The chemical problem at this site was to satisfy exposed backbone, which needs precisely placed hydrogen bonds, while also covering the greasy side chains beside it. The target was a YopX protein domain-containing protein from Companilactobacillus, and the binder was a nanobody, numbered sequentially here.

Target: MKSQQIWIVKLNNKNDKLNQIMHKNLSYFFLTNQESQLLKDETLTDIPLDDHDPKKVKYVVGVPEETNLVVCLYRVSEKNLEIKDDHFTWIVGKEVDRIPEFNNLEVGDKIQ

Starting nanobody: QVQLQESGGGLVQAGGSLRLSCAASGNISRIYYMGWYRQAPGKEREFVASITSDGSTNYADSVKGRFTISRDNAKNTVYLQMNSLKPEDTAVYYCAVVKLIEGVNILVTVYWGQGTQVTVSS

Structure prediction before any mutation:
Amino acid sequence: MKSQQIWIVKLNNKNDKLNQIMHKNLSYFFLTNQESQLLKDETLTDIPLDDHDPKKVKYVVGVPEETNLVVCLYRVSEKNLEIKDDHFTWIVGKEVDRIPEFNNLEVGDKIQ
Amino acid sequence: QVQLQESGGGLVQAGGSLRLSCAASGNISRIYYMGWYRQAPGKEREFVASITSDGSTNYADSVKGRFTISRDNAKNTVYLQMNSLKPEDTAVYYCAVVKLIEGVNILVTVYWGQGTQVTVSS
Repeated sequence: MKSQQIWIVKLNNKNDKLNQIMHKNLSYFFLTNQESQLLKDETLTDIPLDDHDPKKVKYVVGVPEETNLVVCLYRVSEKNLEIKDDHFTWIVGKEVDRIPEFNNLEVGDKIQ
Repeated sequence: QVQLQESGGGLVQAGGSLRLSCAASGNISRIYYMGWYRQAPGKEREFVASITSDGSTNYADSVKGRFTISRDNAKNTVYLQMNSLKPEDTAVYYCAVVKLIEGVNILVTVYWGQGTQVTVSS
């Protein structure tokens, strides 16, 4: 295994419903299935494509804009990746408790 | 592309010590941190220790007080001093280098070494 990539997605904290869900998850309250799916969708869908190649990404991490506190973590794979125009989406992602390959990163950690 | 070369593994009796080294070369600018991971047969790879470029360290609970990570920034080399070794420490130890690339989002790349075997006999 030569290299692995982790994509950190900045989440819009101006959306009141999303912001409430992120705060709830940071406080370790249980999310409803609908809340969990909304957070997952906001993290894994319609991400702007830049110079980076998403095909090698194994994990996607959601952080609110300007705080860099981890609110969610998902395992993804290339077989579930869609690229359309200048955006990409992982159709399927499995929520994980931590990312061992990145210093055991978990919800509540700060990415400096 | 970063190349990592581990050394210092081997066979040691329980209670003994080993010092692992990992030298990084290639595109080594802007390294976020360096660290050590281990993988025993039939188990997941687990975090052991990490050190940032400014010297801040982090350790897995299972190794705190026994292992010490250190870094020589001039040589781009990270060391793992392993004391009071136990049979449970037997694993392949992997060096890792982590780089961040900022853009619209943040891309984290983890580069791995080939690993060095550590075997602790009782």

The binder's CDR3 ran along the target's N-terminal strand, pairing backbones with target Q4, I6 and I8, while CDR1, CDR2 and framework residues met the target's P100–N103 loop. All structures and binding outcomes here were computed, and nothing was measured. Each design was built on, and compared with, the best so far, called the parent.

## Design 1: N105L

Carrying N105L, the binder was predicted to be weaker than the parent. Binder N105 had packed against target W7 and V9 and hydrogen-bonded to the target's K10 backbone. Leucine cannot make that bond, which may have mattered, but the variant's placement was too uncertain to tell.

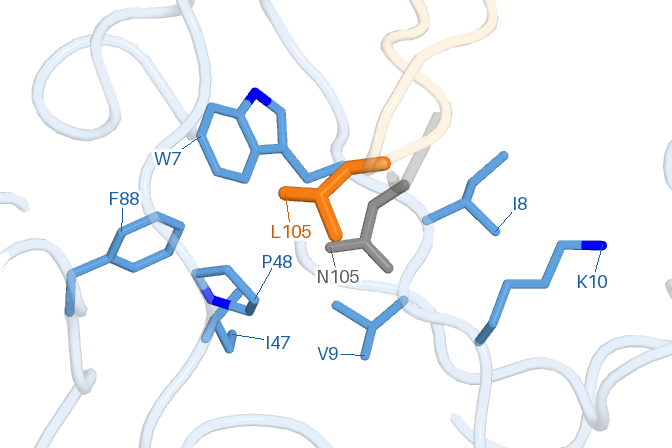
N105L near target W7, V9 and K10, with the old side chain gray, the new one orange and target residues blue. These views use one predicted model apiece and draw its polar contacts as dashes; only those that persist from model to model count as bonds in the text.

## Design 2: Y33R+V104S+L107E

Our calculations indicated that Y33R+V104S+L107E strongly disfavored complex formation. The original side chains had covered target F102 and N103, P48, and Q5, W7 and H52, respectively. Making all three more polar plausibly spoiled that packing, and no reliable complex emerged.

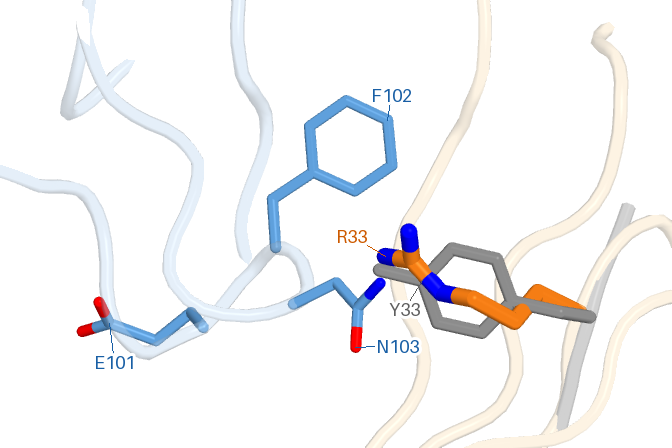
Y33R laid onto the parent's pose, near target F102 and N103.

## Design 3: N58S+V110G

The N58S+V110G variant's predicted binding fell far below the parent's, with no dependable geometry. Binder N58 had hydrogen-bonded to target N103, and binder V110 had paired with the target's Q4 backbone. Serine has less reach and glycine loosens strands, so either could have been responsible.

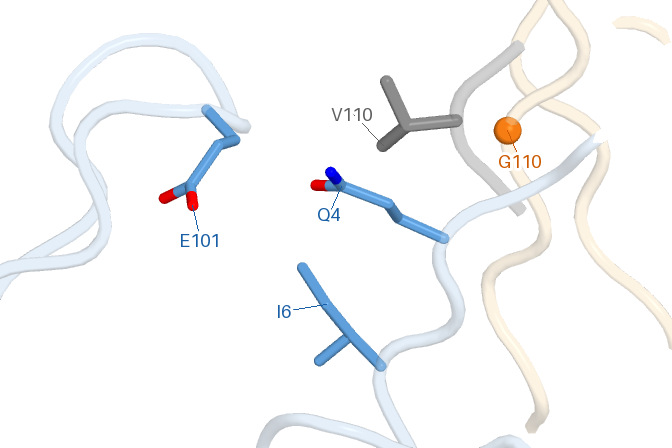
V110G near target Q4 and I6.

## Design 4: Y33D

With Y33D, the binder was probably much weaker and could not be placed reliably. In CDR1, Y33 had rested on target F102 and N103 and bonded to the latter's backbone. A short, charged aspartate likely could not replace that aromatic cover.

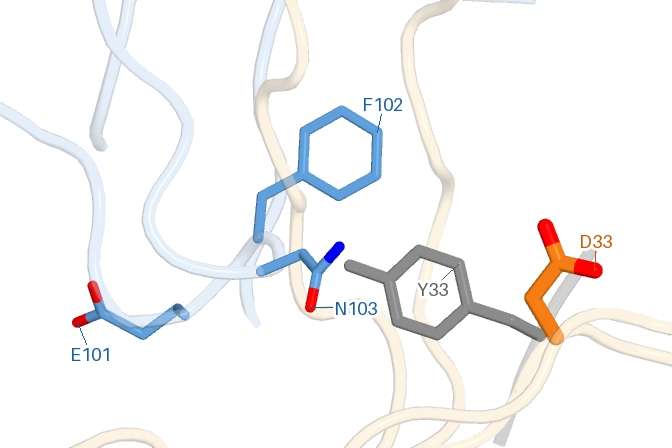
Y33D laid onto the parent's pose, near target E101, F102 and N103.

## Design 5: I28T+R30N+N58K

Calculations indicated that I28T+R30N+N58K favored complex formation, and this became the parent. Binder positions 28 and 30 had no steady target contact before or after. In CDR2, K58 replaced asparagine's bond to target N103 with one to its backbone and also packed against it. Lysine's reach is a plausible explanation, though it was not tested alone.

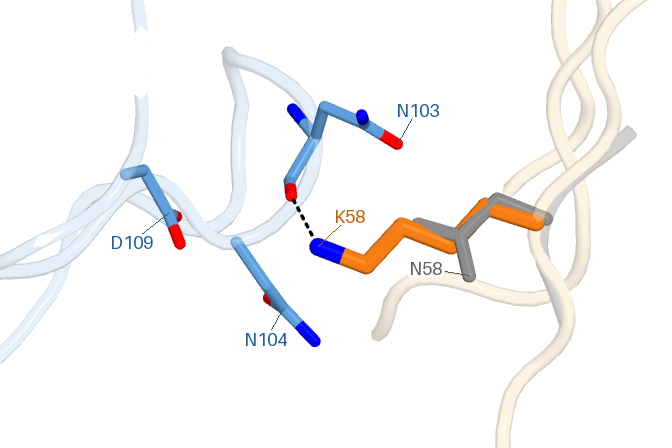
N58K near target N103, N104 and D109.

## Design 6: N105L

On the new parent, N105L again underperformed in predicted binding. The asparagine's bond to the target's K10 backbone was forfeited, and the model offered no trustworthy arrangement showing what leucine did instead.

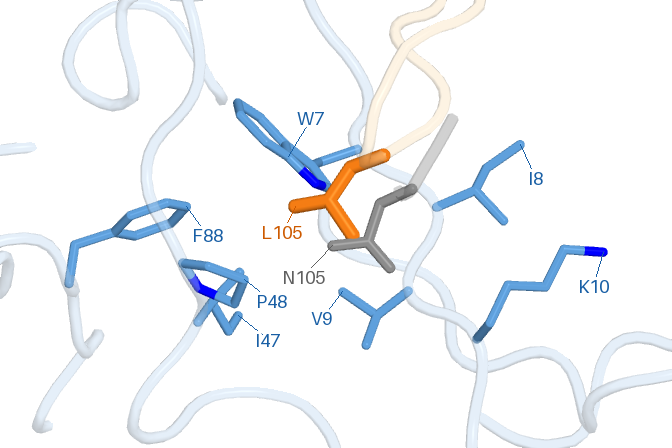
N105L near target W7, V9, K10 and I47.

## Design 7: L107I+V108I+V110W

Carrying L107I+V108I+V110W, the binder was probably far weaker, and its position was unresolved. All three sat in the CDR3 strand, where V108 had paired with target I6 and packed against I6, I8 and F102. Extra bulk or altered branching may have disturbed a close fit.

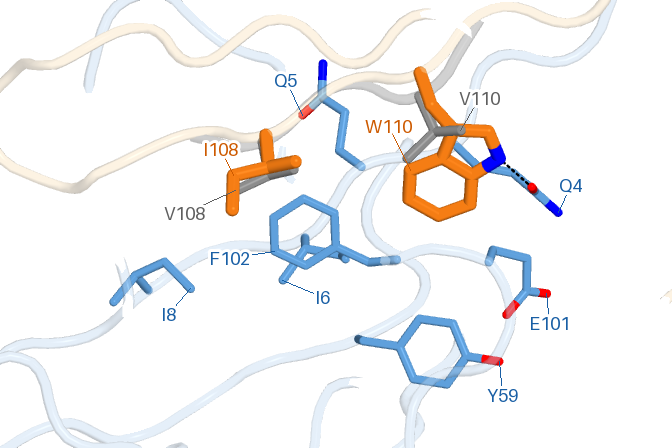
V108I and V110W near target Q4, I6, I8 and F102.

## Design 8: L100Y+T109V+V110L

Calculations indicated that L100Y+T109V+V110L heavily disfavored binding. Binder L100 had grazed target F102, T109 had lain against target Q5, and V110 had paired with target Q4. Without a credible model of the complex, the cause stayed unclear.

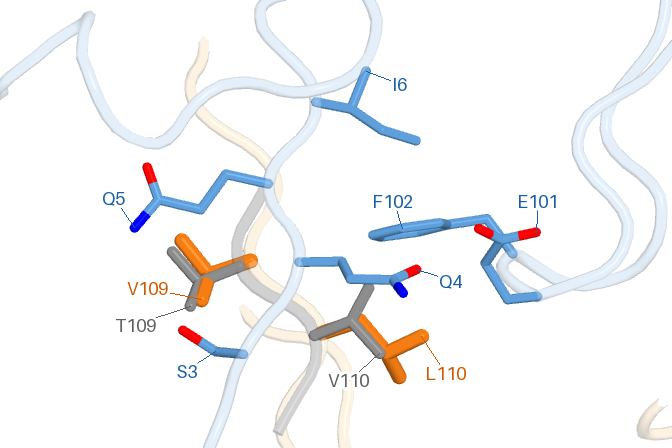
V110L and T109V near target Q4, Q5 and I6.

## Design 9: Y33K+I106L+T109D

The Y33K+I106L+T109D variant's computed binding trailed the parent's badly, and it found no settled orientation. It removed the ring covering target F102 and two β-branched strand residues, including I106, which had paired with target I8. Leucine and aspartate favor strands less, perhaps compounding the loss.

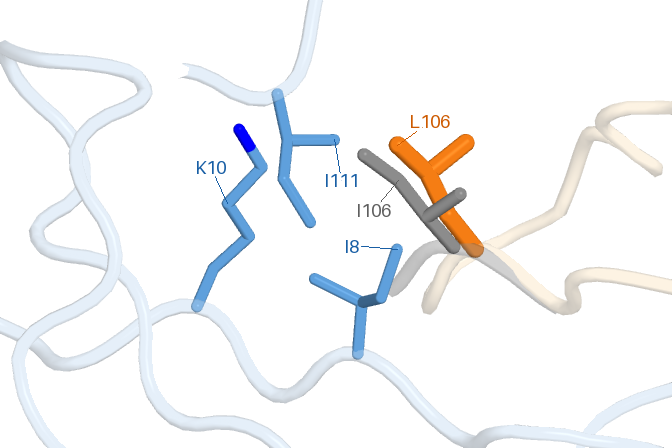
I106L near target I8, K10 and I111.

## Design 10: N105R

With N105R, the binder was predicted to be much weaker and could not be docked convincingly. Arginine can donate hydrogen bonds, as asparagine had to the target's K10 backbone, but its length and charge probably suited the patch around target W7 and V9 poorly.

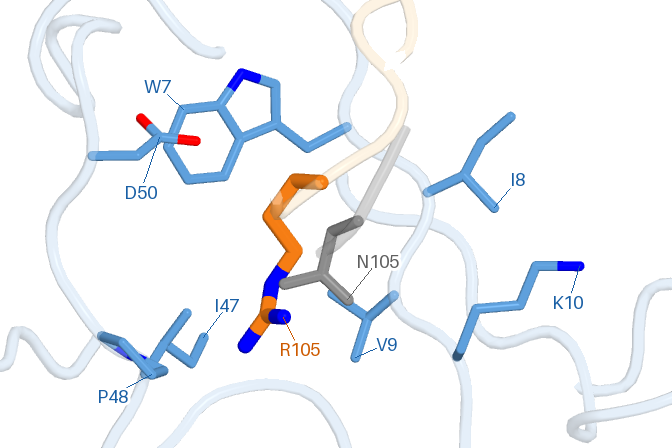
N105R near target W7, V9 and K10.

## Design 11: Y33W+I101A+L107V

Calculations indicated that Y33W+I101A+L107V disfavored complex formation. Binder W33 still packed on target F102 and N103 but lacked tyrosine's hydrogen bond, A101 nearly lost touch with target H52, and V107 kept leucine's partners. Binder N105 also shifted its bond from the target's K10 backbone to P48. Several small losses may have added up.

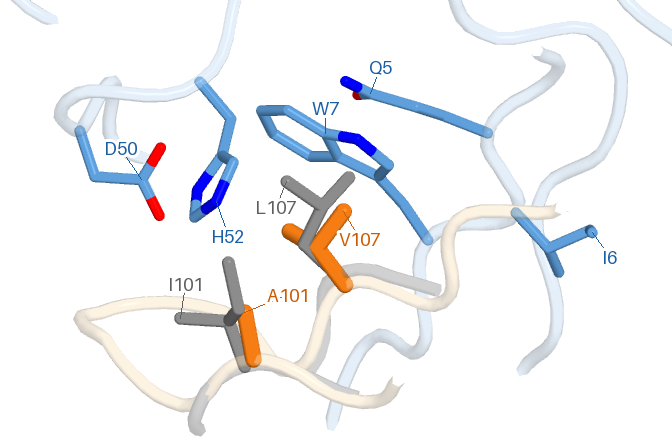
L107V and I101A near target Q5, W7 and H52.

## Design 12: Y32R+Y111E

The Y32R+Y111E variant's predicted binding paralleled the parent's, so the parent stayed. Binder R32 kept the bond to the target's Q112 backbone without tyrosine's packing, and E111 only brushed target S3. New framework contacts with target M1 may have compensated, or the two rings may have contributed little.

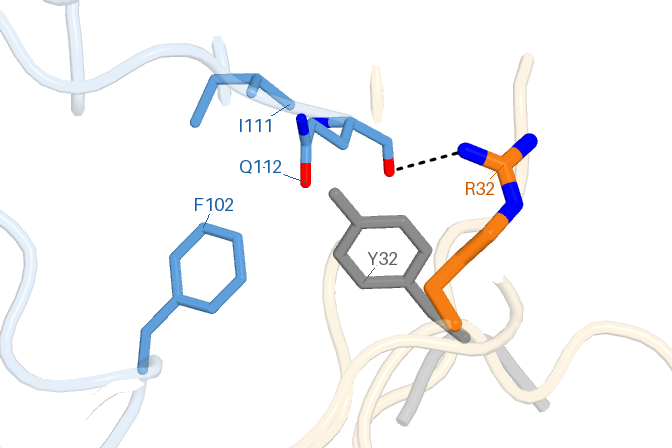
Y32R near target F102 and Q112.

## Design 13: Y32H+S53R+V98I

Carrying Y32H+S53R+V98I, the binder was probably stronger, and all three were kept. Binder H32 held target Q112 but left F102, while the larger I98 touched both target F102 and N103. Binder R53 made no lasting contact. Binder Y33 moved its bond to the target's Q112 backbone, and T52 packed there too. Better coverage of the target's C-terminus may have helped.

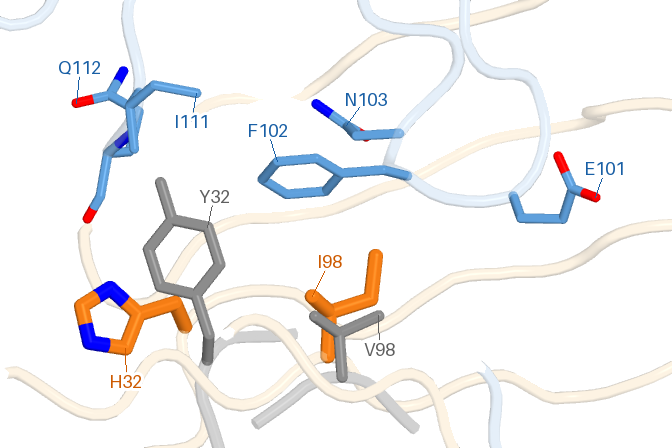
Y32H and V98I near target F102, N103 and Q112.

## Design 14: S50D+L100I+V110A

Calculations indicated that S50D+L100I+V110A sharply disfavored binding, leaving no reliable structure. Binder S50 had bonded to target N103, L100 had packed on target F102, and V110 had paired with target Q4. A partly buried charge or a looser strand were both possible causes.

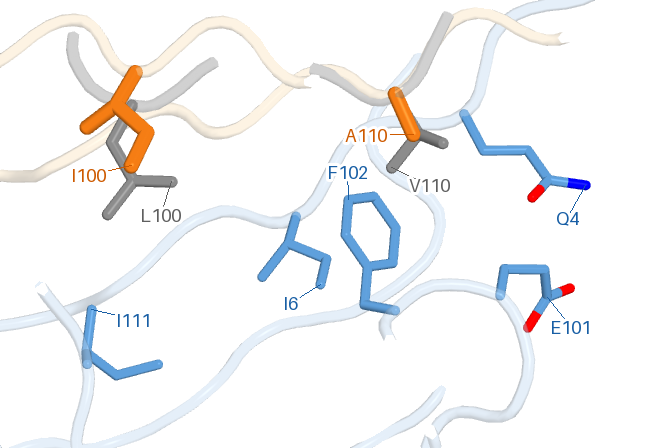
V110A and L100I near target Q4, I6 and F102.

## Design 15: S50E

The S50E variant underperformed the parent in predicted binding. Glutamate kept serine's bond to target N103 and added packing, but binder Y33, T52 and K58 each lost a contact nearby. A large charged group was probably hard to accommodate there, even with a hydrogen-bond partner.

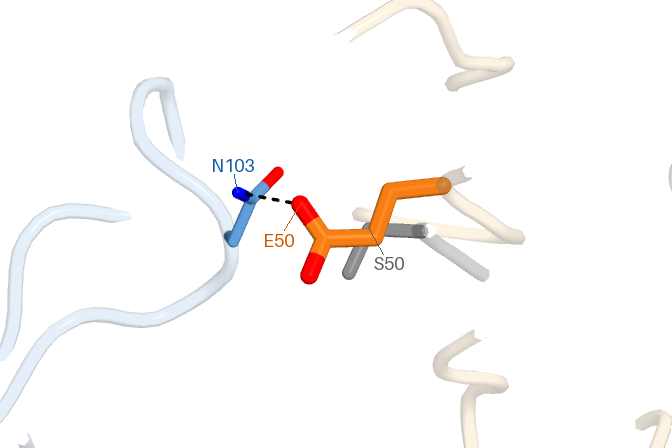
S50E beside target N103.

## Design 16: N105L+L107Y

With N105L+L107Y, the binder was probably stronger, and it became the parent. Binder L105 gave up the bond to target K10 but packed against target W7, V9 and I47. Binder Y107 left target Q5, kept W7 and H52, and gained a bond to target D50. Binder V110 switched its backbone partner from target Q4 to S3.

Since N105L alone had lost on earlier parents, leucine's value apparently depended on context, perhaps on tyrosine anchoring the loop.

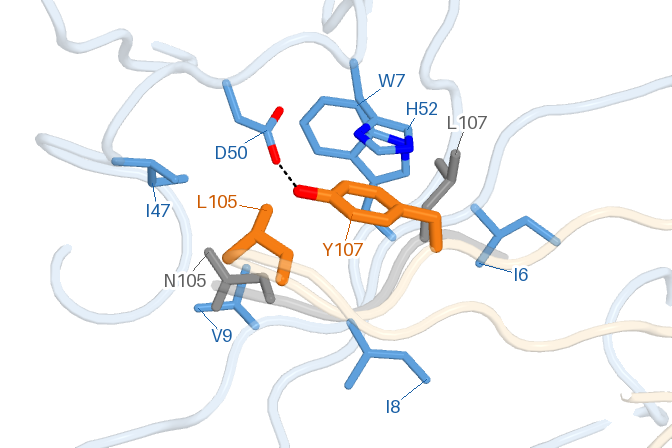
N105L and L107Y near target W7, V9, I47, D50 and H52.

## Design 17: K58N+Y107L

Calculations indicated that K58N+Y107L, a double reversion, strongly disfavored complex formation. By now binder K58 reached the target's N103 and N104 backbones and formed a salt bridge with target D109, whereas asparagine kept only the N103 bond. Binder L107 regained target Q5 but lost D50. Those polar links likely mattered, though their shares could not be separated.

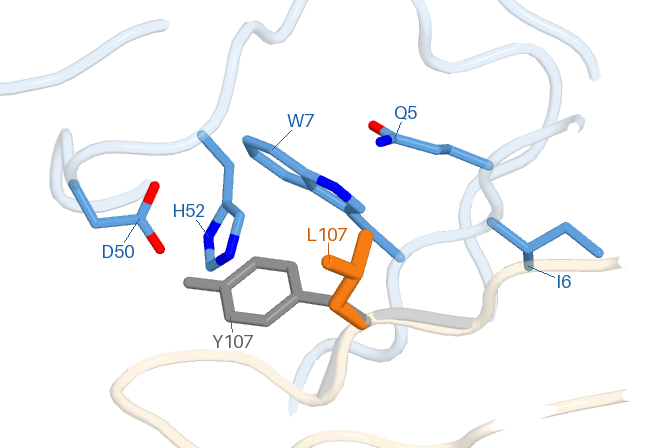
Y107L near target W7, D50 and H52.

## Design 18: S50V

The S50V variant's predicted binding outperformed the parent's, and valine was retained. It traded serine's hydrogen bond to target N103 for packing, while binder Y37 regained a bond to the target's E101 backbone. Together with the glutamate result, this suggested that compact, uncharged bulk mattered more here than a hydrogen bond.

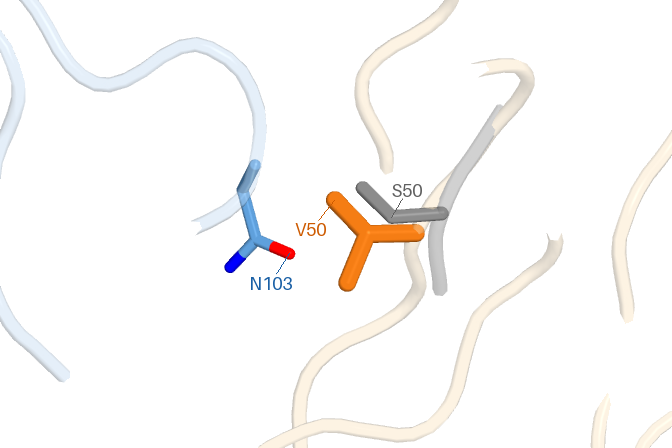
S50V beside target N103.

## Design 19: D54S+S56N+I98N

Carrying D54S+S56N+I98N, the binder was predicted to be far weaker. Binder positions 54 and 56 had only skimmed target Q112, and S54 lost even that. Binder N98 still touched target F102, but an amide is a poor substitute for isoleucine against a phenyl ring. That mismatch, or binder T109 losing target K2 and Q4, may explain the drop.

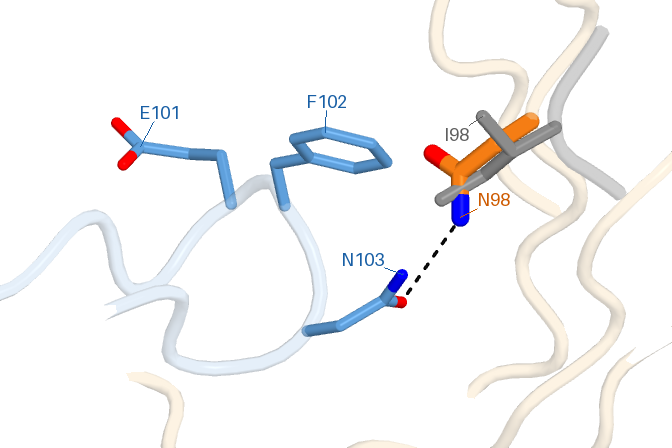
I98N near target F102 and N103.

## What the predictions favor

The best overall was design 18, carrying I28T+R30N+Y32H+S50V+S53R+N58K+V98I+N105L+L107Y. It was predicted to bind far better than the start, with a confidently modelled interface.

Final nanobody: QVQLQESGGGLVQAGGSLRLSCAASGNTSNIHYMGWYRQAPGKEREFVAVITRDGSTKYADSVKGRFTISRDNAKNTVYLQMNSLKPEDTAVYYCAVIKLIEGVLIYVTVYWGQGTQVTVSS

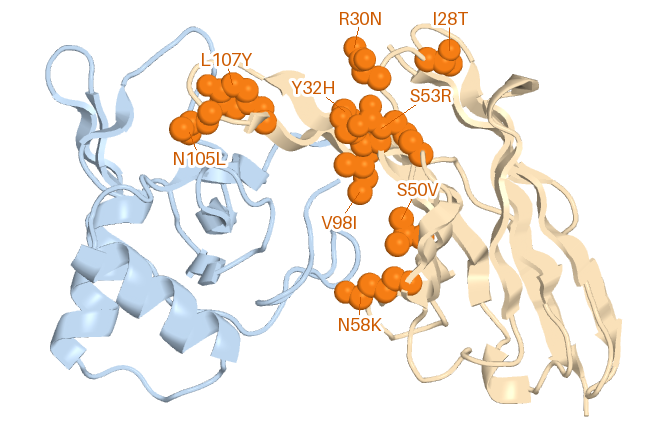
The final complex, with the target pale blue, the binder pale orange and side chains that differ from the start as orange spheres.

The predictions favored a CDR3 strand paired with the target's N-terminal backbone through β-branched I106, V108 and V110, extended by framework W112. Every design that changed those three fared much worse, though none was changed alone. Binder L105 and Y107 were favored as a pair, covering target W7 and reaching target D50.

Around target F102 and N103, the models preferred tyrosine at binder 33, aliphatic side chains at 50 and 98, and Y37 bonding to the loop's backbone. Lysine at binder 58 supplied reach and a charge complementary to target D109.

The predictions argued against acids at binder 33 or 50, arginine at 105, and leucine at 105 without its tyrosine neighbor.